Designing a nanobody against flagellar protein FliS

The binder covers a helical face of FliS, a flagellar protein from Lachnospiraceae, together with the loop at its C-terminal end. This surface mixes hydrophobic side chains with polar and charged ones.

The target sequence is: MSMVENQEKTMASNDRQDKLLMETCIKHLIQYAATIKISRGAQGDESIGRLRKIIGEMEAYWNLSDRKGRVEQFDKTLRRAVQTGRTNGVSEEQKIAAVNGLYRYASEMISAQGAEAADRIKEVQSVIRELADGWGMDKE

The starting nanobody is: EVQLVESGGGLVQPGRSLTLSCAASGFTVEDYIMGWYRQAPGKQRELVAAIIGEWRLRADSVKGRFTISRDNAKNSIYLQMNSLRPEDTALYYCAAQTYSSPYKYWGQGTQVTVSS

Here is the predicted structure of the unmutated complex.
Amino acid sequence: MSMVENQEKTMASNDRQDKLLMETCIKHLIQYAATIKISRGAQGDESIGRLRKIIGEMEAYWNLSDRKGRVEQFDKTLRRAVQTGRTNGVSEEQKIAAVNGLYRYASEMISAQGAEAADRIKEVQSVIRELADGWGMDKE
Amino acid sequence: EVQLVESGGGLVQPGRSLTLSCAASGFTVEDYIMGWYRQAPGKQRELVAAIIGEWRLRADSVKGRFTISRDNAKNSIYLQMNSLRPEDTALYYCAAQTYSSPYKYWGQGTQVTVSS
């Protein structure tokens, strides 16, 4: 029952739920990036760059804000983490939400663009692998 | 109608093993985020292990001892629990979540009691 009709009956309702899922995903990706910055310093910068790029793409695709929102929040959060030496942790449920959001984004790109999304899908898969490694997730 | 039916719980001695099963109907387990949760008396329900896509996540408290697996042919997931401890005593629930919603479908649970 991947299509649960009784939960979401309108385009507006589905769009709101997709945006909420993406907002939640982005929030946890930002916290993960802050963790990398503190724990790895400059050696984490390439991974942080990939996270920042994906967050920007997700924000643009779902039109999450007309204003600079998520990328500005990303930069602000990293600055504060460097200044304080602290970050919020990511709970097990939050890890699921982050990976779920990335899978949802990849699924949307396949559905909307087919083969033209190949490079972006590889990029998303790379980020998921990065999260899995950092969070100690095992590959089946 | 989505349904999840857990089985395999019981009373076991510390250090022993159990395998929990969760049979799903109304959907394909491969298409869902599948997980095992547990709730001890007086405590909040907590994630034990999950399968999301090709990745498995386990709570730190069970890492190295518990393994989640999926059998697509039987439309089921399993929790292999090794080196059981009294603190693993809880009601264990199977959960299923779509990739488009935070909503979870829950089974009724199966009791695991670890005591001498």

All structures and binding outcomes here come from computation, and none has been measured. Numbering is sequential along each chain and follows no antibody scheme. Each trial mutates the parent, the best binder so far.

Trial 1 makes Y103N in the binder's CDR3, where the tyrosine has no lasting contact with the target. Predicted affinity improves, and this design becomes the parent. The asparagine has no lasting contact either, so the contacts do not explain the gain.

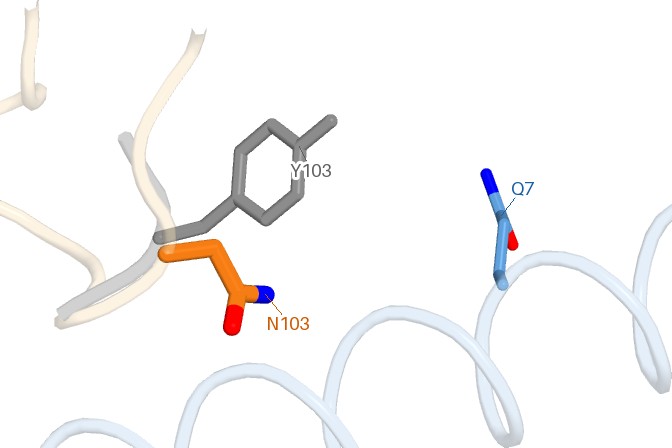
Binder mutation Y103N is shown with target Q7, with the old side chain gray, the new one orange and the target residue blue. Dashes in these pictures mark polar contacts in a single prediction; the description keeps to bonds found in a majority of the models.

Trial 2 makes I33F in CDR1, where the isoleucine rests on target I96 and N100. The mutation is expected to weaken the complex greatly and is dropped. No reliable bound arrangement emerges, perhaps because the ring is too large for the space.

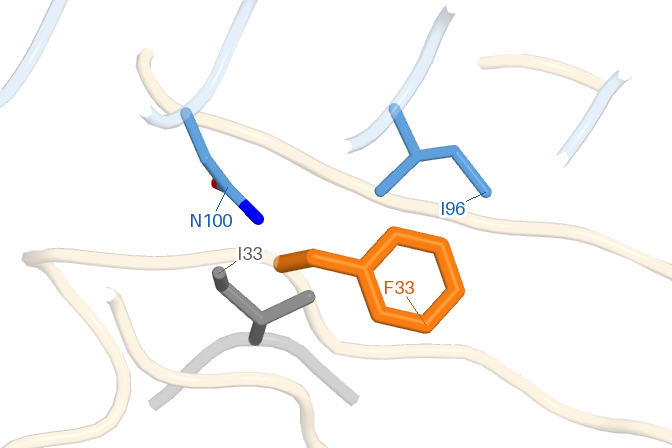
I33F is shown with target I96 and N100.

Trial 3 makes E54D in CDR2. The glutamate lies against target K139 and shares a backbone hydrogen bond with target E140. The variant is predicted to bind more loosely, so the parent stays. Aspartate keeps the backbone bond but loses the packing, probably because it is one methylene shorter.

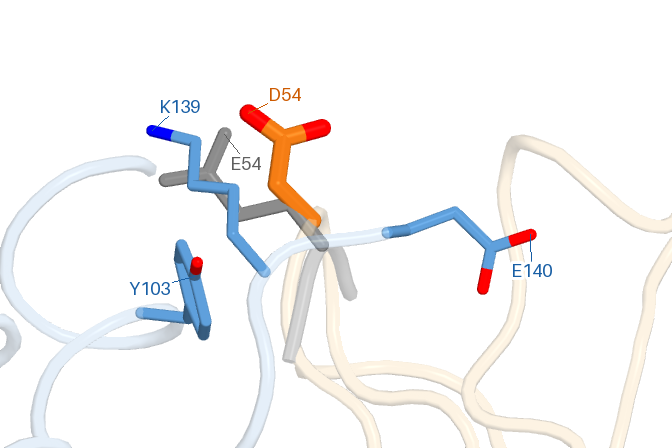
E54D is shown with target Y103, K139 and E140.

Trial 4 makes I52R in CDR2, replacing a side chain that touches target V99, N100 and Y103. Carrying it, the binder is severely impaired in modelled binding, and isoleucine stays. The binder cannot be placed with confidence. A long, charged side chain likely fits poorly on this largely hydrophobic patch.

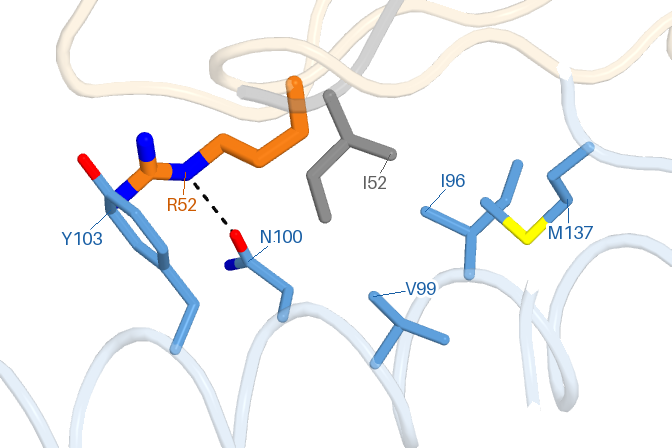
I52R is shown with target I96, V99, N100, Y103 and M137.

Trial 5 makes R58Y in CDR2, where the arginine forms a salt bridge with target D138. Predicted affinity worsens, and arginine is kept. Tyrosine only grazes target E92 and D138. Binder W55 gains packing on target Y103, apparently too little to repay the lost charge pair.

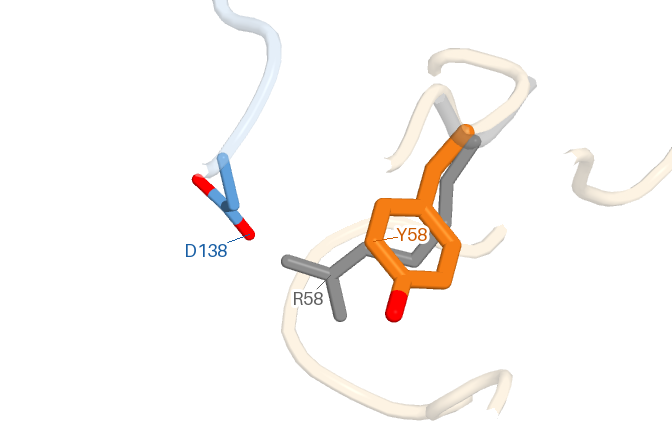
R58Y is shown with target D138.

Trial 6 makes I33L+L57G. Binder I33 touches target I96 and N100, while L57 in CDR2 lies against target E92, K95, I96 and M137. The pair is expected to weaken the complex greatly and is discarded. No dependable pose is found. Glycine removes a well-packed side chain, a plausible cause, but neither mutation is tested alone.

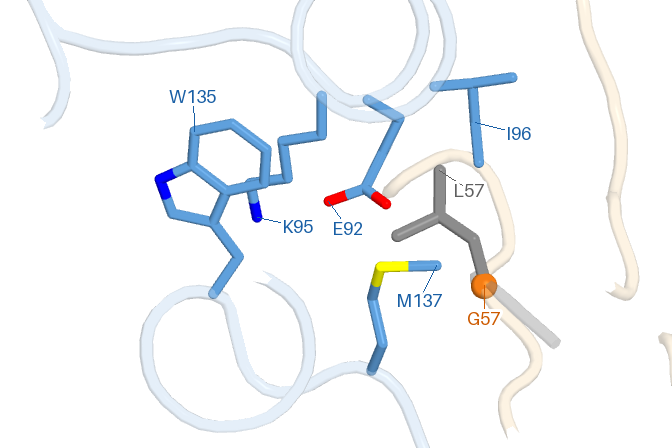
L57G is shown with target E92, K95, I96, W135 and M137.

Trial 7 makes G53S in CDR2, where the glycine only brushes target Y103 and E140. The variant is predicted to bind much like the parent, which is retained. The serine and binder W55 both gain packing on target Y103. A small side chain seems to fit here without adding much.

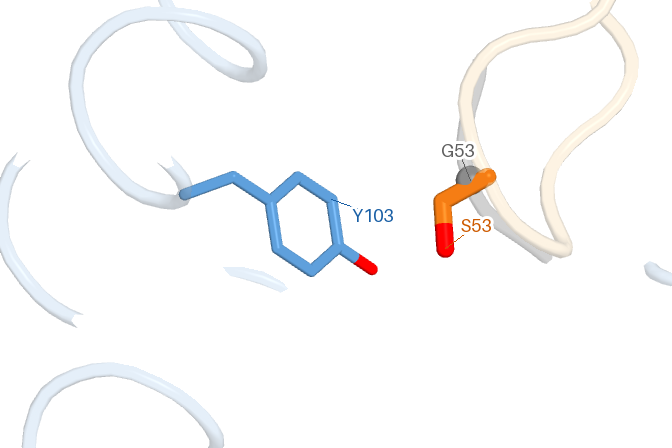
G53S is shown with target Y103.

Trial 8 makes G53L, changing the same glycine beside target Y103 and E140. With leucine, modelled binding is greatly impaired, and glycine stays. The complex has no trustworthy geometry. Since serine is tolerated, the likely problem is bulk.

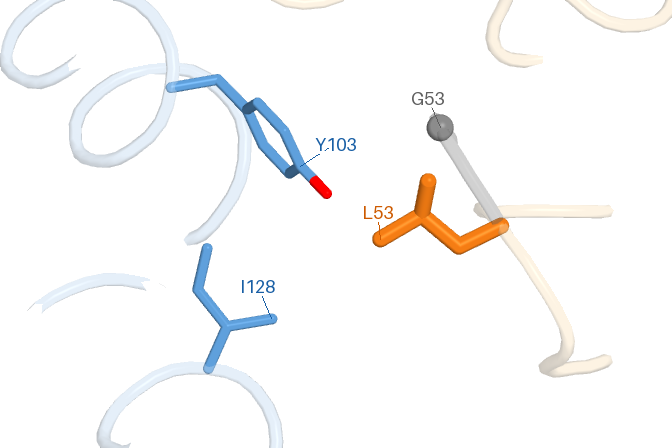
G53L is shown with target Y103 and I128.

Trial 9 makes Y99R in CDR3, where the tyrosine leans on target Y103. Predicted affinity improves, and Y99R joins Y103N in the parent. Arginine lies against target N100 and forms a backbone hydrogen bond with it, while framework L47 loses contact with target I96. The flexible side chain may let the loop settle against the polar asparagine.

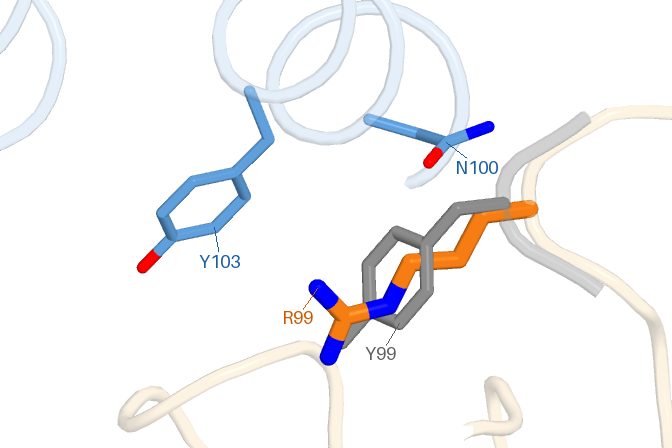
Y99R is shown with target N100 and Y103.

Trial 10 makes I33Y, again replacing the isoleucine on target I96 and N100. A much weaker complex is expected, so the parent stands. Tyrosine keeps only the contact with target I96, and binder R99 loses its backbone bond to target N100. As with phenylalanine, a ring probably crowds the site.

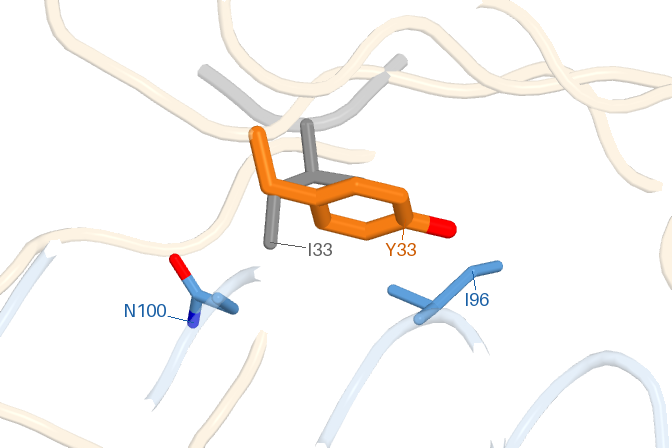
I33Y is shown with target I96 and N100.

Trial 11 makes I52A+W55M in CDR2. In this parent, I52 touches target I96, V99, N100 and Y103. Binder W55 hydrogen-bonds to target Y103 and spreads across target Y103, I128, R129, A132, M137, D138 and K139. The variant is predicted to bind far more loosely and is dropped. It has no credible bound position. Shrinking both side chains probably removes much buried surface, though the blame cannot be divided between them.

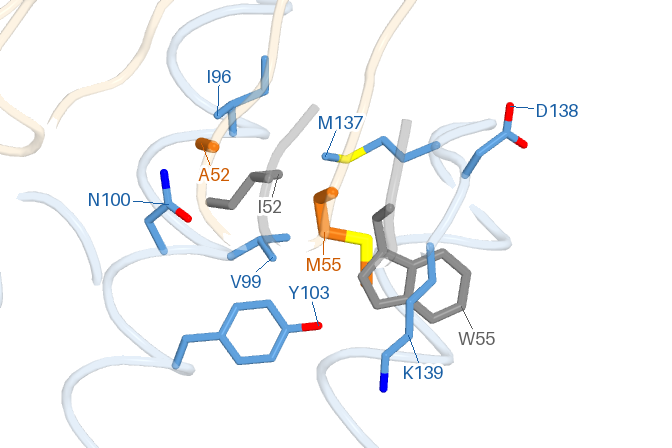
I52A+W55M is shown with target I96, V99, N100, Y103, M137, D138 and K139.

Trial 12 makes S101N in CDR3, where the serine skims target L21. Carrying it, the binder is essentially unchanged in modelled binding, and serine stays. Asparagine rests on target Q17 instead, which suggests an exchange of one minor contact for another.

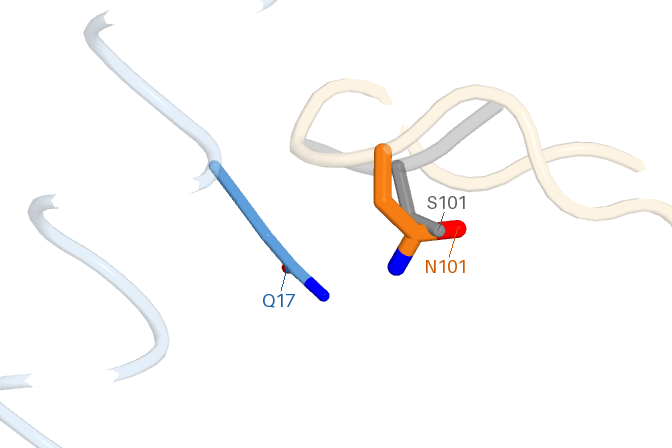
S101N is shown with target Q17.

Trial 13 makes I33V+T98S. Binder I33 sits on target I96 and N100, while T98 in CDR3 has no persistent target contact. Predicted affinity improves, and both mutations enter the parent. Valine keeps both contacts, and serine forms a backbone hydrogen bond to target N100. Binder R99 shifts its backbone bond from target N100 to R104 and gains packing on target Y103. Binder L47 regains target I96, and binder I52 loses target N100. Each mutation removes one carbon, which may let the loops seat better, but neither can be credited alone.

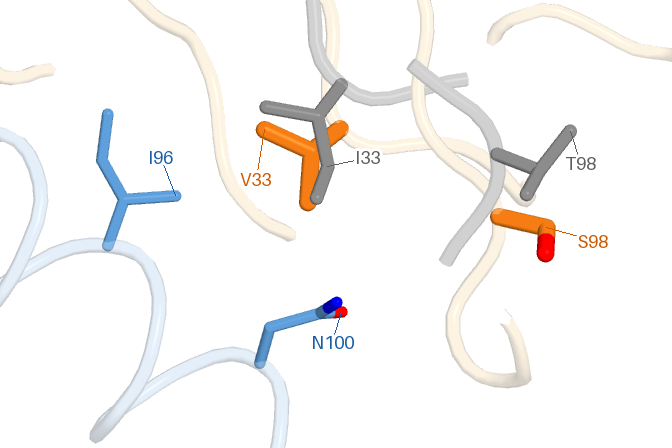
I33V+T98S is shown with target I96 and N100.

Trial 14 makes R99Y, restoring the starting residue. The arginine lies along target N100, Y103 and R104, with a backbone bond to the last of these. The reversal is expected to weaken the complex greatly, so arginine stays. Tyrosine touches target R104 and S107 and hydrogen-bonds to that serine, while binder V33 loses target I96. The ring seems to disturb the fit beyond its own loop.

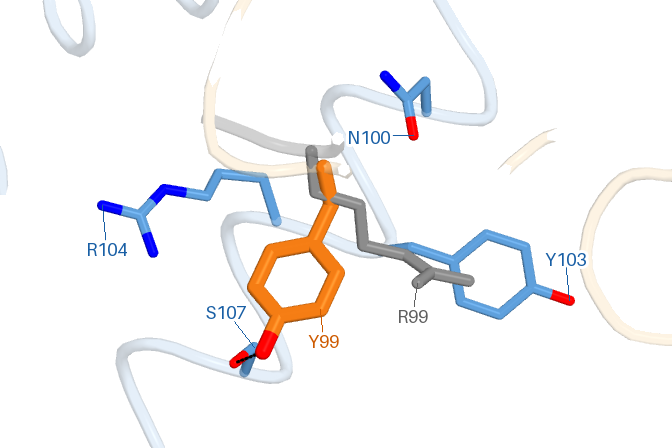
R99Y is shown with target N100, Y103, R104 and S107.

Trial 15 makes E54V. Here the glutamate has both packing and a salt bridge with target K139, plus its backbone bond to target E140. The variant is predicted to bind about as tightly as the parent and is not carried forward. Valine loses only the salt bridge. Read alongside E54D, this suggests that packing against the lysine matters more than charge.

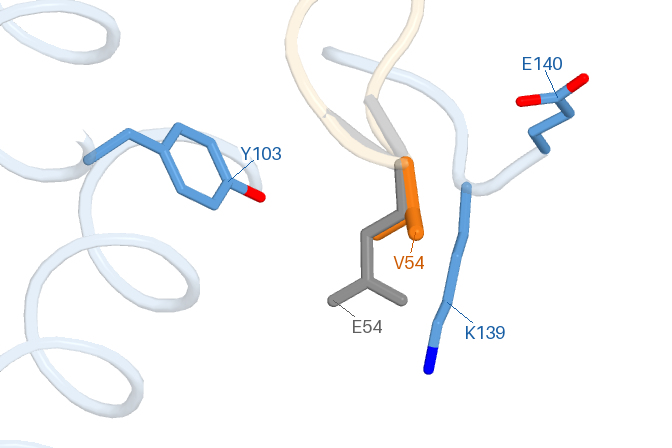
E54V is shown with target Y103, K139 and E140.

Trial 16 makes I52R in the current parent, whose isoleucine contacts target I96, V99 and Y103. Modelled binding is severely impaired, and the mutation is dropped. Once more no reliable pose appears, consistent with the cost of burying a charge among hydrophobic side chains.

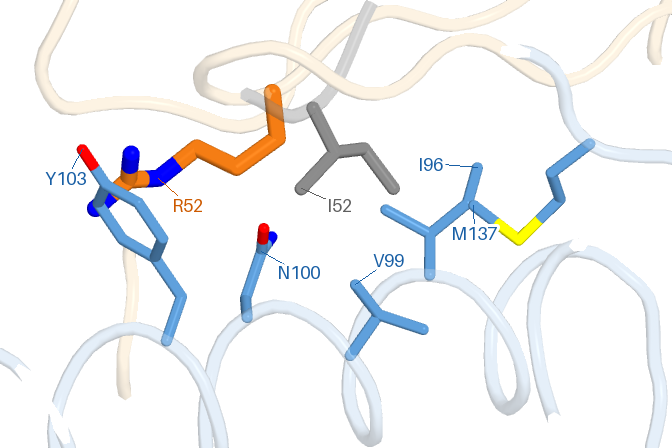
I52R is shown with target I96, V99, N100, Y103 and M137.

Trial 17 makes E54V+R99Y. Binder E54 engages target K139 and E140, and binder R99 engages target N100, Y103 and R104. Predicted affinity worsens sharply, and the parent stands. Valine again gives up only the salt bridge, while tyrosine keeps the packing but loses the backbone bond to target R104. Binder V33 loses target I96, and binder S98 loses its bond to target N100. In return, binder I52 touches target N100 and binder W55 hydrogen-bonds to target Y103. The single mutations in trials 14 and 15 point to R99Y as the likely cause.

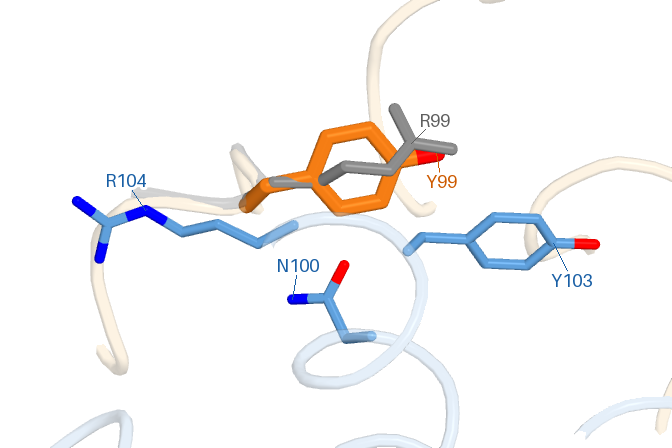
R99Y is shown with target N100, Y103 and R104.

The best design is the one from trial 13, carrying I33V+T98S+Y99R+Y103N. It is predicted to bind far better than the starting nanobody, with moderate confidence in the modelled interface.

Its sequence is: EVQLVESGGGLVQPGRSLTLSCAASGFTVEDYVMGWYRQAPGKQRELVAAIIGEWRLRADSVKGRFTISRDNAKNSIYLQMNSLRPEDTALYYCAAQSRSSPNKYWGQGTQVTVSS

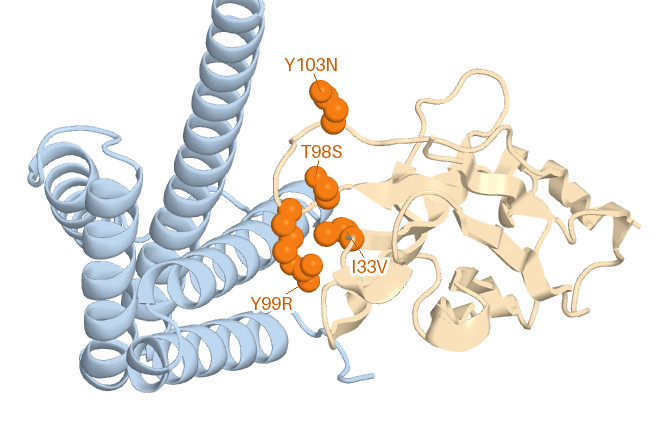
The whole final complex is shown with the target pale blue, the binder pale orange and the side chains that differ from the start as orange spheres.

Against this target, the predictions favor a hydrophobic center in CDR2. Binder I52, W55 and L57 cover the surface around target I96, V99, Y103 and M137, although the case for W55 and L57 rests on contacts and paired mutations. Around that center they favor arginine at binder position 58, paired with target D138, and arginine at binder position 99, along target N100, Y103 and R104. A compact aliphatic residue suits binder position 33, with valine doing best in combination with serine at 98. Asparagine is preferred to tyrosine at binder position 103, for no evident reason. Binder Y37 and K104 engage target E93 but remain untested.

Binder position 54 seems to need packing on target K139 more than a negative charge, position 53 accepts glycine or serine, and position 101 accepts serine or asparagine. In the binder, the predictions argue against aromatic rings at 33, arginine at 52, bulk at 53, aspartate at 54, tyrosine at 58 or 99, and stripping down the hydrophobic side chains of CDR2.